Mutating a nanobody against the ParE toxin

The target was the ParE toxin of the parDE type II toxin-antitoxin system from Flavobacterium nitrogenifigens.

Target sequence: MNYKIIVSPIALTNIEEALEYYILKVSKKVALDFLNDYKKVYKALQINPFYQFHDTNYRYLPFKKFPYVAFFIVDELSKTVFLNAIFHTSQNPEKYPVR

Starting nanobody, numbered sequentially along the chain: QVQLQESGGGLVQAGGSLRLSCAASGGILTIDTMAWFRQAPGKAREFAAGIRLDDGSTDYEDSVKGRFTISRDNAKNTMYLQMNSLKPEDTAVYYCAALVLLSSSDLALDENYLYWGKGTQVTVSS

Predicted structure:
């Protein structure tokens, strides 16, 4: 049974900004690779979203190839994942639970 | 951000027709593919029809082939779904979806679509 993924406006903006950055500063090919890395995260959350907690409220899942981390909340009752943000790892590292 | 707004849903008798519209606005990324997904009560959301905007090629889920036609109007940034010979089984919330950046992606997979509308209800009575 798969989880429904709801992507927040903030997370959508994060994805758009990353895609725009890679298109403009690197190449369309690298932007496609980023989007594919995101799709793998999306699929992983659909199948089994119970990843490690970042803090008391949010779980996290790092991207495989790109320096980004997805932050989300799981609602088991509705079988829904709320994907709240996609954050570049160069930003404040104090936000990550691995510390 | 690209925003997608559906319209045209409603209540119709079996055998009837409806035309759904999806208007796309805003955003800085070029939309490459638009599609309709639908979700019946208690079921997973499923692909219904998609159209590639570069060459106009289309794809349809088997249960709607021959009855549904997806099309677009580039001048109005609007996609349409003409639904004919409607059946009670077609009752669902219909979602417009959009994909950016062309890839060798399966049009039927919802993880390939970055943008989603809020949905429009279609109800087909016996």
């Amino acid at each position: 049974m798969n989880y429904k993924i709801i992507v927040s406006p903030i997370a959508l903006t994060n994805i758009e900004e990353a895609l725009e950055y890679y298109i403009l500063k690197v190449s369309k090919k690298v932007a496609l690779d980023f989007l594919n890395d995101y799709k793998k995260v999306y699929k992983a959350l659909q199948i089994n979203p119970f990843y490690q907690f970042h803090d008391t409220n949010y779980r996290y899942l790092p991207f495989k190839k790109f320096p980004y981390v997805a932050f989300f909340i799981v609602d088991e009752l509705s079988k829904t994942v709320f994907l709240n943000a996609i954050f570049h790892t160069s930003q404040n590292p104090e936000k990550y639970p691995v510390r | 951000q690209v925003q997608l707004q559906e319209s045209g849903g409603g209540l119709v008798q079996a055998g009837g027709s409806l035309r759904l519209s999806c208007a796309a606005s805003g955003g800085i990324l070029t939309i490459d593919t638009m599609a309709w997904f639908r979700q019946a009560p208690g079921k997973a959301r499923e692909f219904a029809a998609g159209i590639r905007l570069d060459d106009g090629s289309t794809d349809y889920e088997d249960s709607v082939k021959g009855r549904f036609t997806i099309s677009r109007d580039n001048a109005k940034n609007t996609m349409y779904l003409q639904m004919n010979s409607l059946k009670p089984e077609d009752t669902a919330v219909y979602y417009c979806a959009a994909l950016v950046l062309l890839s060798s992606s399966d049009l039927a997979l919802d993880e390939n679509y970055l943008y989603w509308g809020k949905g429009t209800q279609v109800t087909v009575s016996s």

Every structure and binding effect described here was computed, not measured.

The first mutant combined Leu29→Tyr in the binder's CDR1 with Leu101→Phe and Glu111→Phe in CDR3. Leu29 had rested on the target's Leu19, Leu101 had sat among its Leu19, Lys28, Ala31, Leu32 and Leu35, and Glu111 had lain against its Tyr42 while pairing with Lys43. The mutations left the predicted hold far looser than that of the starting design, which remained the template. No reliable pose emerged. Two new rings near the target's Leu19 may have crowded the surface.

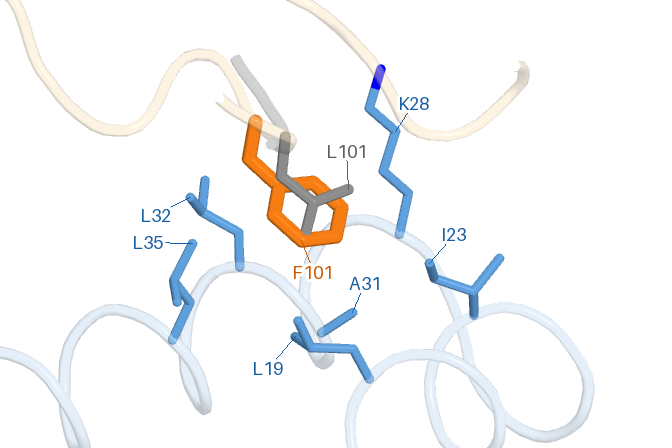
Leu101→Phe beside target Leu19, Ala31, Leu32 and Leu35, with the old side chain gray, the new one orange and target residues blue. Here and below, any dashes link polar atoms that lie close in one sampled model; some don't hold up in repeat predictions, and the text doesn't count them.

Leu29→Met, Leu101→Val and Asn112→Trp changed the same two leucines and a CDR3 asparagine that had hydrogen-bonded to the target's Lys39. Per the model, binding moved sharply downward from the template, and the binder could not be placed with confidence. Valine may have been too short for its hydrophobic site, though either companion mutation could have contributed.

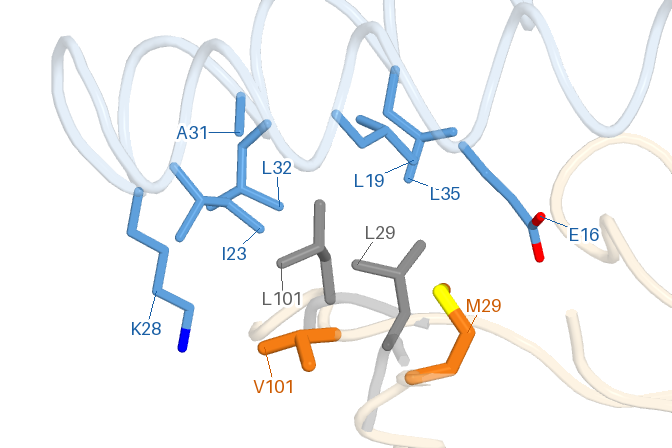
Leu101→Val and Leu29→Met overlaid on the template, near target Leu19, Ala31 and Leu35.

Leu109→Gly altered a CDR3 residue with no steady target contact, and Glu111→Tyr replaced the partner of the target's Lys43. So edited, the binder was expected to bind less strongly than the template. Its pose was uncertain, leaving no contacts to explain the loss, but glycine could have made the loop more flexible.

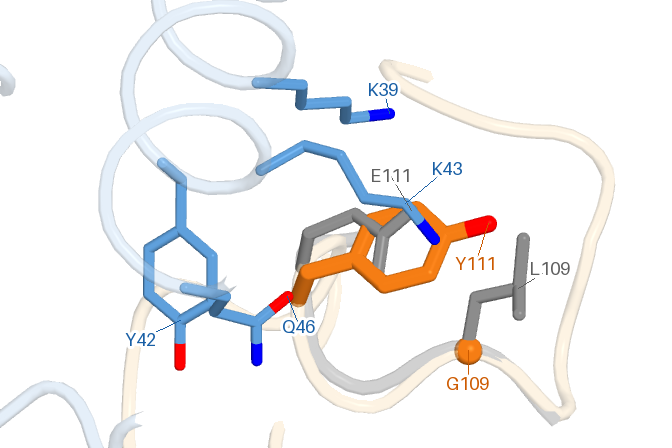
Glu111→Tyr and Leu109→Gly overlaid on the template, near target Lys39, Tyr42 and Lys43.

Asn112→Tyr and Leu114→Phe put rings where the binder had bonded to the target's Lys39 and packed against its Leu12 and Ile15. The modelled grip came out looser than the template's. The binder docked differently, with Tyr112 hydrogen-bonding to the target's Lys4 and Phe114 lying on its Pro9 and Leu12. The larger side chains perhaps did not fit the original arrangement.

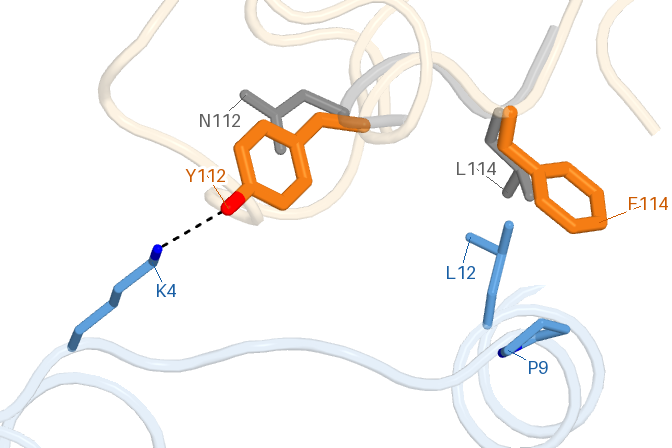
Leu114→Phe and Asn112→Tyr with the template superposed, near target Lys4, Pro9 and Leu12.

Next came Ile28→Thr in CDR1 with Leu102→Asp and Glu111→Phe in CDR3. Ile28 had leaned on the target's Glu20, Leu102 had only grazed its Leu32, and Glu111 had met its Tyr42 and Lys43. Predicted binding moved upward, and this mutant became the template. Thr28 hydrogen-bonded to Glu20, Asp102 lay against Leu32 and formed a salt bridge with the target's Lys39, and Phe111 covered Tyr42 and Lys43. Polar groups now faced charged partners, and a ring could plausibly repay the lost salt bridge through packing, although no single mutation could be credited. Phe111 was evidently tolerable, which cast suspicion for the first mutant's loss on its leucine replacements.

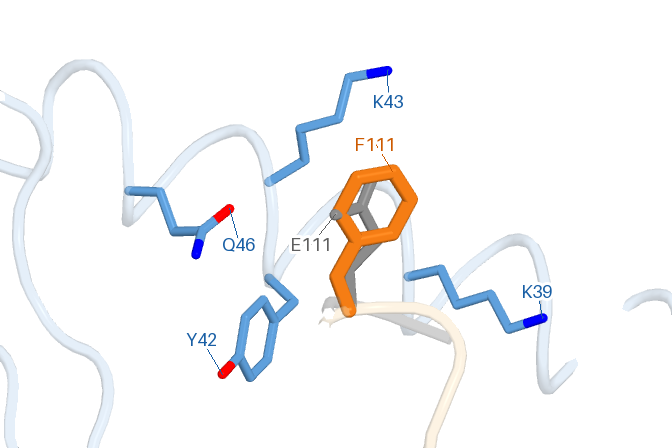
Glu111→Phe beside target Lys39, Tyr42, Lys43 and Gln46.

Ser105→Gly and Tyr115→Leu, both in CDR3, removed hydroxyl groups. Ser105 had hydrogen-bonded to the target's Lys39, while Tyr115 had packed against its Leu12 and Glu16 and bonded to the latter. This binder was predicted to bind much less strongly than the template, and it found no dependable pose. Neither new side chain could make a hydrogen bond, which may have been part of the cost.

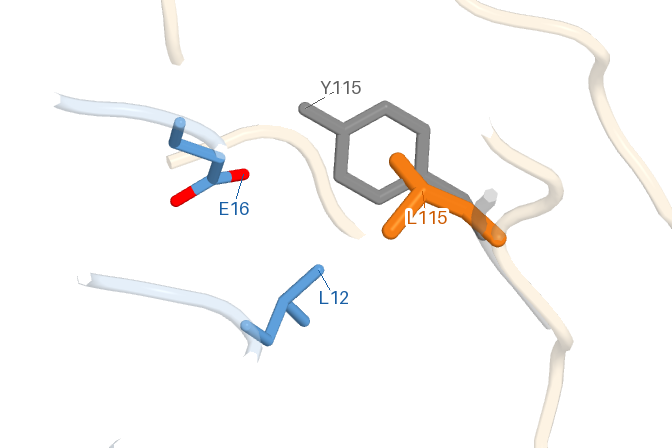
Tyr115→Leu overlaid on the template, near target Leu12 and Glu16.

Leu101→Ile, Asp102→Lys and Tyr115→Trp changed the binder's contacts with the target's patch around Leu35, its Lys39 and its Glu16, respectively. The computed hold was far looser than the template's, with no trustworthy placement. A lysine at 102 would have faced the like-charged Lys39, and isoleucine, which branches nearer the backbone, may not have matched leucine's fit.

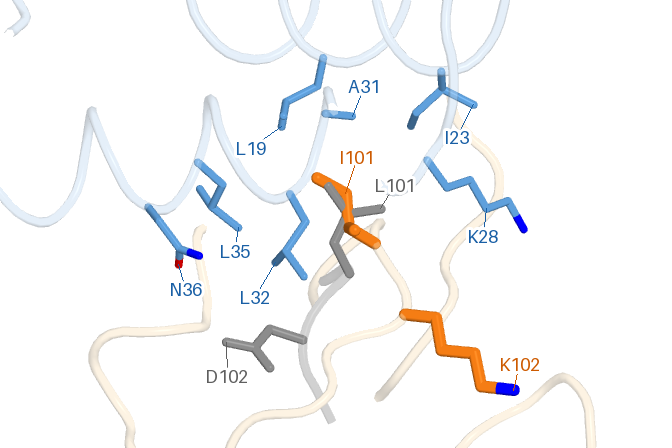
Leu101→Ile and Asp102→Lys near target Leu19, Leu32, Leu35 and Asn36.

Leu101→Tyr, Asn112→Glu and Leu114→Met replaced the leucine beside the target's Leu35, the asparagine at its Lys39 and the leucine on its Leu12 and Ile15. In the model, binding fell far below the template's, and the pose was unresolved. Glutamate might have complemented Lys39, but any such benefit was probably outweighed by disturbing both leucines.

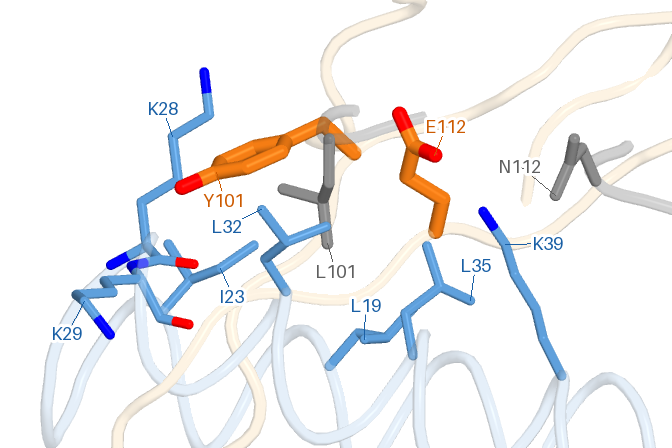
Leu101→Tyr and Asn112→Glu overlaid on the template, near target Leu19, Leu32, Leu35 and Lys39.

Leu101→Met and Leu114→Ile kept both of those leucine sites aliphatic. The mutant was expected to bind less strongly than the template. Met101 still touched the target's Leu19 and Ala31 and reached Ile23, but it left Lys28, Leu32 and Leu35. Ile114 traded the target's Leu12 and Ile15 for Tyr38. Shape, and not just hydrophobicity, therefore seemed to matter.

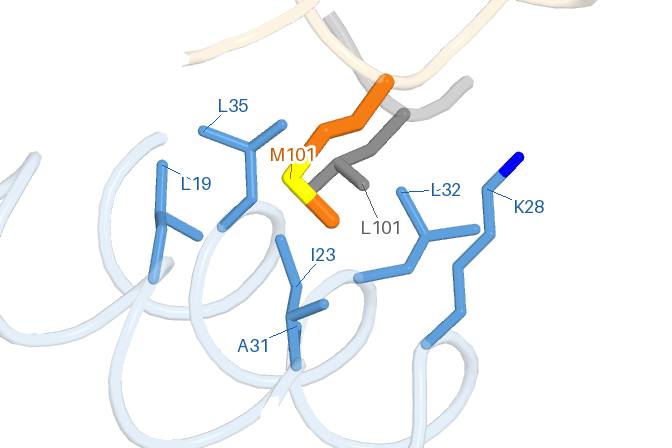
Leu101→Met among target Leu19, Ile23, Ala31, Leu32 and Leu35.

Asp102→Trp, Phe111→Leu and Leu114→Ser altered the binder's salt bridge to the target's Lys39, its ring on Tyr42 and Lys43, and its packing on Leu12 and Ile15. The predicted grip was much looser than the template's. In a changed pose, Trp102 spread over the target's Leu35, Tyr38, Lys39 and Tyr42, with a backbone hydrogen bond to Tyr42. Leu111 had no steady contact, and Ser114 merely brushed Leu12. One broad new contact apparently could not replace those given up.

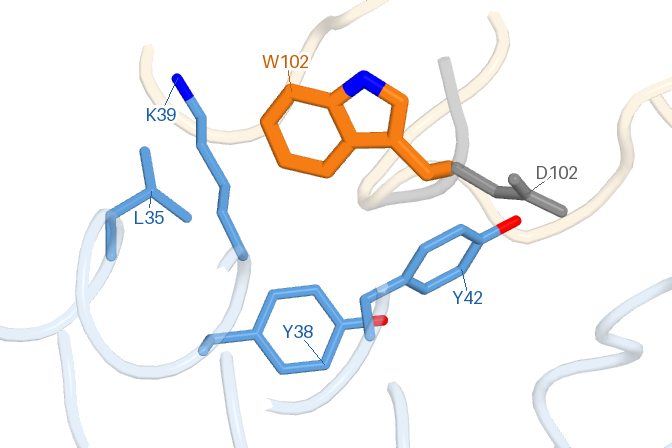
Asp102→Trp with the template superposed, near target Leu35, Tyr38, Lys39 and Tyr42.

Thr33→Ser in CDR1 and Leu99→Asp in CDR3 changed two residues that had made no steady contact with the target. Per the model, binding moved upward, and both mutations entered the template. Ser33 still had no partner, but Asp99 formed a salt bridge with the target's Lys39. The binder's Asp102 lost its own bridge to that lysine, and Asn112 exchanged its earlier contacts there for a backbone hydrogen bond. Position 99 may have placed the negative charge better, though an indirect effect of Ser33 could not be excluded.

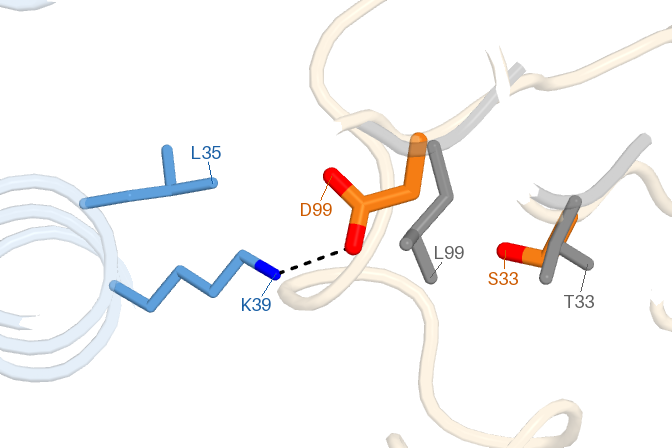
Leu99→Asp and Thr33→Ser near target Leu35 and Lys39.

Leu29→Asp, Phe111→Leu and Tyr115→Leu replaced the binder residues lying on the target's Leu19, on its Tyr42 and Lys43, and on its Leu12 and Glu16. This version was predicted to bind far less strongly than the template and had no convincing pose. Two rings were gone, and an aspartate probably suited neither Leu19 nor the target's nearby Glu16 and Glu20.

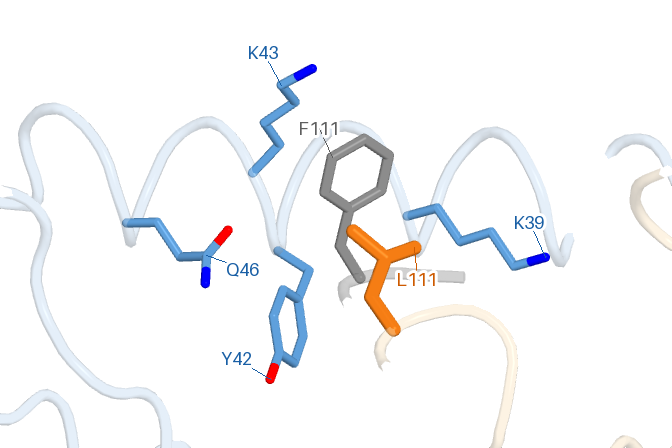
Phe111→Leu beside target Lys39, Tyr42, Lys43 and Gln46.

Asp99→Glu and Asn112→Phe changed two partners of the target's Lys39, while Phe111→Gly removed the ring from its Tyr42 and Lys43. The modelled hold loosened relative to the template. Glu99 kept the salt bridge, Phe112 kept the backbone hydrogen bond, and Asp102 paired with Lys39 again. Gly111, however, scarcely touched the target's Lys39 and Tyr42, and the binder's Leu101 slipped off Leu32. With the lysine still well served, lost packing was the likelier cause.

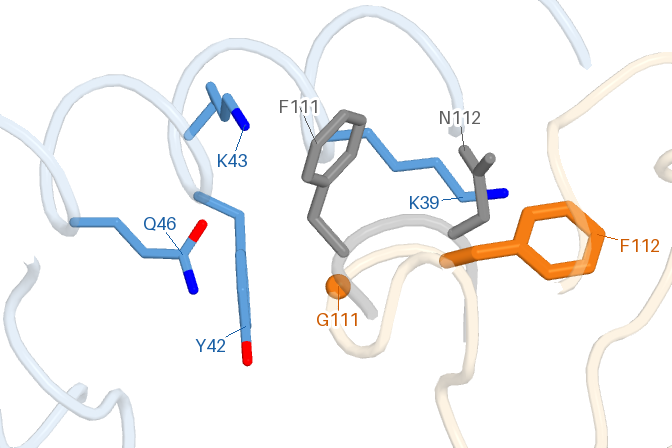
Phe111→Gly and Asn112→Phe near target Lys39, Tyr42 and Lys43.

Thr28→Val, Asp99→Ser and Phe111→His altered the binder's contacts with the target's Glu20, Lys39, and Tyr42 and Lys43, respectively. Computed binding dropped steeply from the template. The binder took another pose, in which none of the new residues held a steady contact. Losing a hydroxyl and a charge together may have removed interactions that set its orientation.

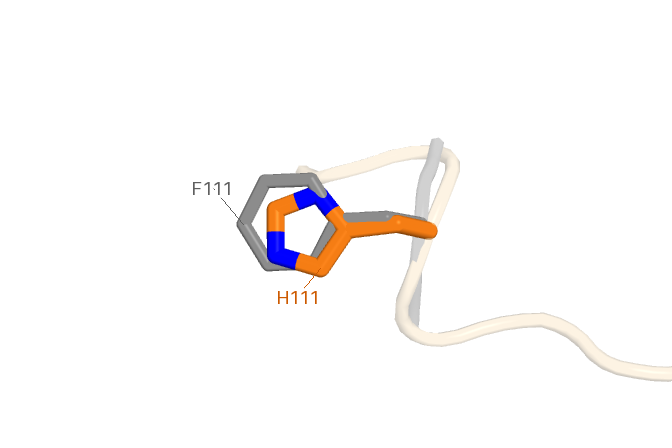
Phe111→His with the template superposed and no target residue drawn.

Leu101→Trp and Leu114→Val enlarged the side chain amid the target's Leu19, Ala31 and Leu35 and shortened the one on its Leu12 and Ile15. The mutant was expected to bind much less strongly than the template, and no credible pose was found. Tryptophan may have overfilled one site while valine underfilled the other.

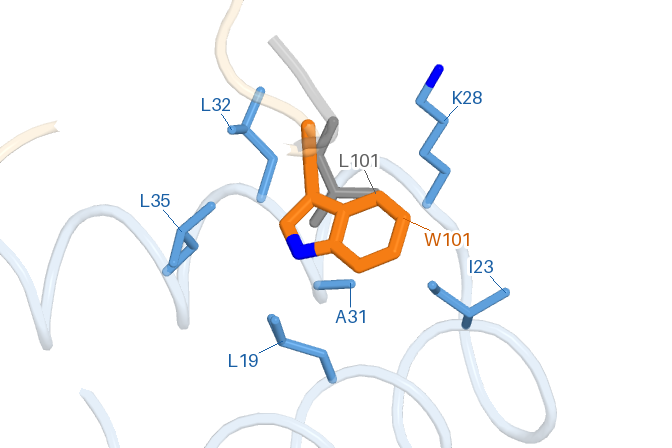
Leu101→Trp overlaid on the template, among target Leu19, Ala31, Leu32 and Leu35.

Leu101→His and Tyr115→Trp changed the same leucine and the tyrosine on the target's Leu12 and Glu16. They left the predicted hold far looser than the template's. Trp115 reproduced the tyrosine's packing and hydrogen bond, whereas His101 only skimmed the target's Lys28 and Leu32. The binder's Leu29 picked up Glu16 and Glu20, but its Asp102 left Leu32 and its Asp110 lost a hydrogen bond to Gln46. The contacts pointed mainly to histidine, a polar ring on a largely hydrophobic patch.

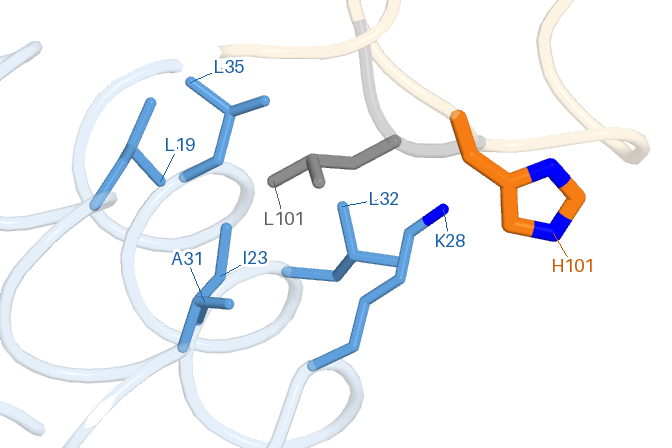
Leu101→His among target Leu19, Lys28, Leu32 and Leu35.

Leu29→Glu, Asn112→Gly and Leu114→Ile affected the binder residues at the target's Leu19, its Lys39, and its Leu12 and Ile15. In the model, binding moved a long way down from the template, and the placement was unreliable. An acid again faced a leucine flanked by glutamates, and isoleucine at 114 had already appeared in a mutant with weaker predicted binding, so several causes were plausible.

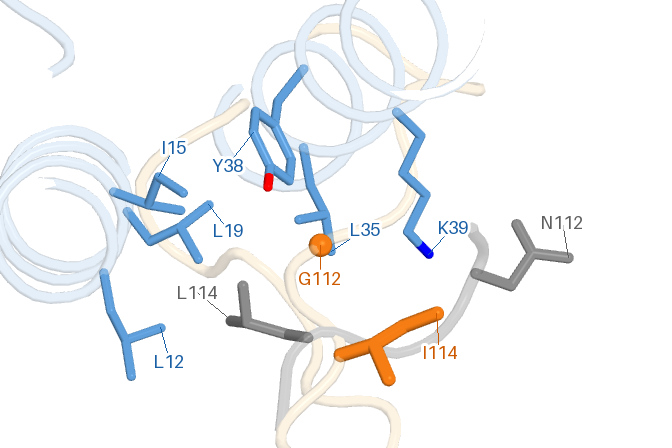
Leu114→Ile and Asn112→Gly overlaid on the template, near target Leu12, Ile15, Tyr38 and Lys39.

Thr28→Trp replaced the hydrogen-bond partner of the target's Glu20, and Phe111→Tyr added a hydroxyl to the ring on its Tyr42 and Lys43. This binder was predicted to bind about as strongly as the template, which was kept. Trp28 gave up the bond but packed against the target's Leu19, Glu20 and Ile23. Tyr111 retained the ring's contacts and hydrogen-bonded to Lys43. Both positions seemed to have room for alternatives, unless a gain at one masked a loss at the other.

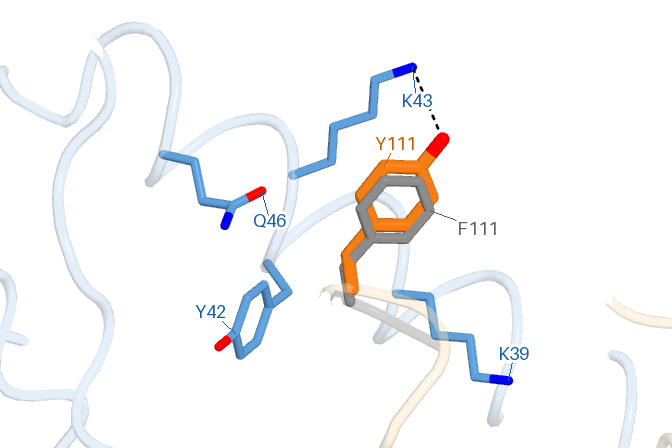
Phe111→Tyr beside target Lys39, Tyr42, Lys43 and Gln46.

Leu29→Ile, Asp110→Gln and Tyr115→Asn changed the binder's packing on the target's Leu19, its CDR3 hydrogen bond to Gln46, and its ring on Leu12 and Glu16. The computed grip was far looser than the template's, and no pose could be trusted. Asparagine could hardly have covered the same surface as tyrosine, though its share of the loss was unknown.

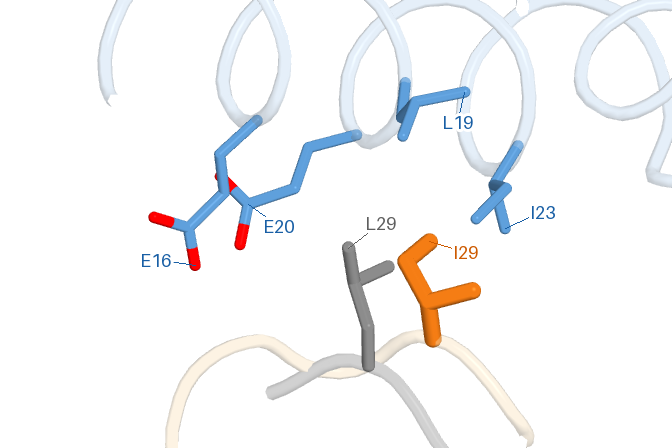
Leu29→Ile near target Glu16, Leu19, Glu20 and Ile23.

The best design overall carried Ile28→Thr, Thr33→Ser, Leu99→Asp, Leu102→Asp and Glu111→Phe. It was predicted to bind far better than the starting nanobody, with a confidently modelled interface.

Final sequence: QVQLQESGGGLVQAGGSLRLSCAASGGTLTIDSMAWFRQAPGKAREFAAGIRLDDGSTDYEDSVKGRFTISRDNAKNTMYLQMNSLKPEDTAVYYCAADVLDSSSDLALDFNYLYWGKGTQVTVSS

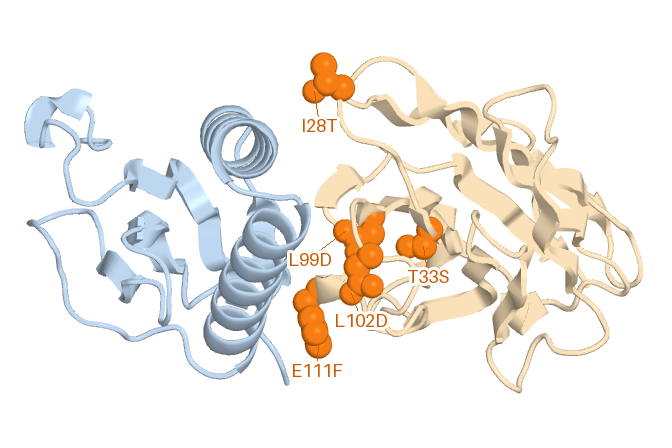
The whole final complex, with the target pale blue, the binder pale orange and side chains that differ from the start as orange spheres.

On this helical face of ParE, the predictions favored a close aliphatic fit surrounded by matched polar contacts. The binder's Leu101 sat among the target's Leu19, Lys28, Ala31, Leu32 and Leu35, its Leu114 covered Leu12 and Ile15, and its Leu29 rested on Leu19. Every mutant that replaced one of these leucines fared worse, even with similar side chains, although each also carried other mutations. Binder position 115 appeared to need a ring able to hydrogen-bond to the target's Glu16, and position 111 did best with phenylalanine or tyrosine against its Tyr42 and Lys43.

Among the polar contacts, the predictions favored an acid near the target's Lys39, best supplied by the binder's Asp99, with Asp102 nearby and Asn112 contributing a backbone hydrogen bond. The binder's Asp110 bonded to the target's Gln46, and position 28 could meet its Glu20 with threonine's hydroxyl or, apparently, tryptophan's broad face. The changes to avoid, as far as these combined mutations could show, were reshaping the three leucines, putting an acid at 29 or a positive charge at 102, and shrinking the aromatic side chains at 111 and 115.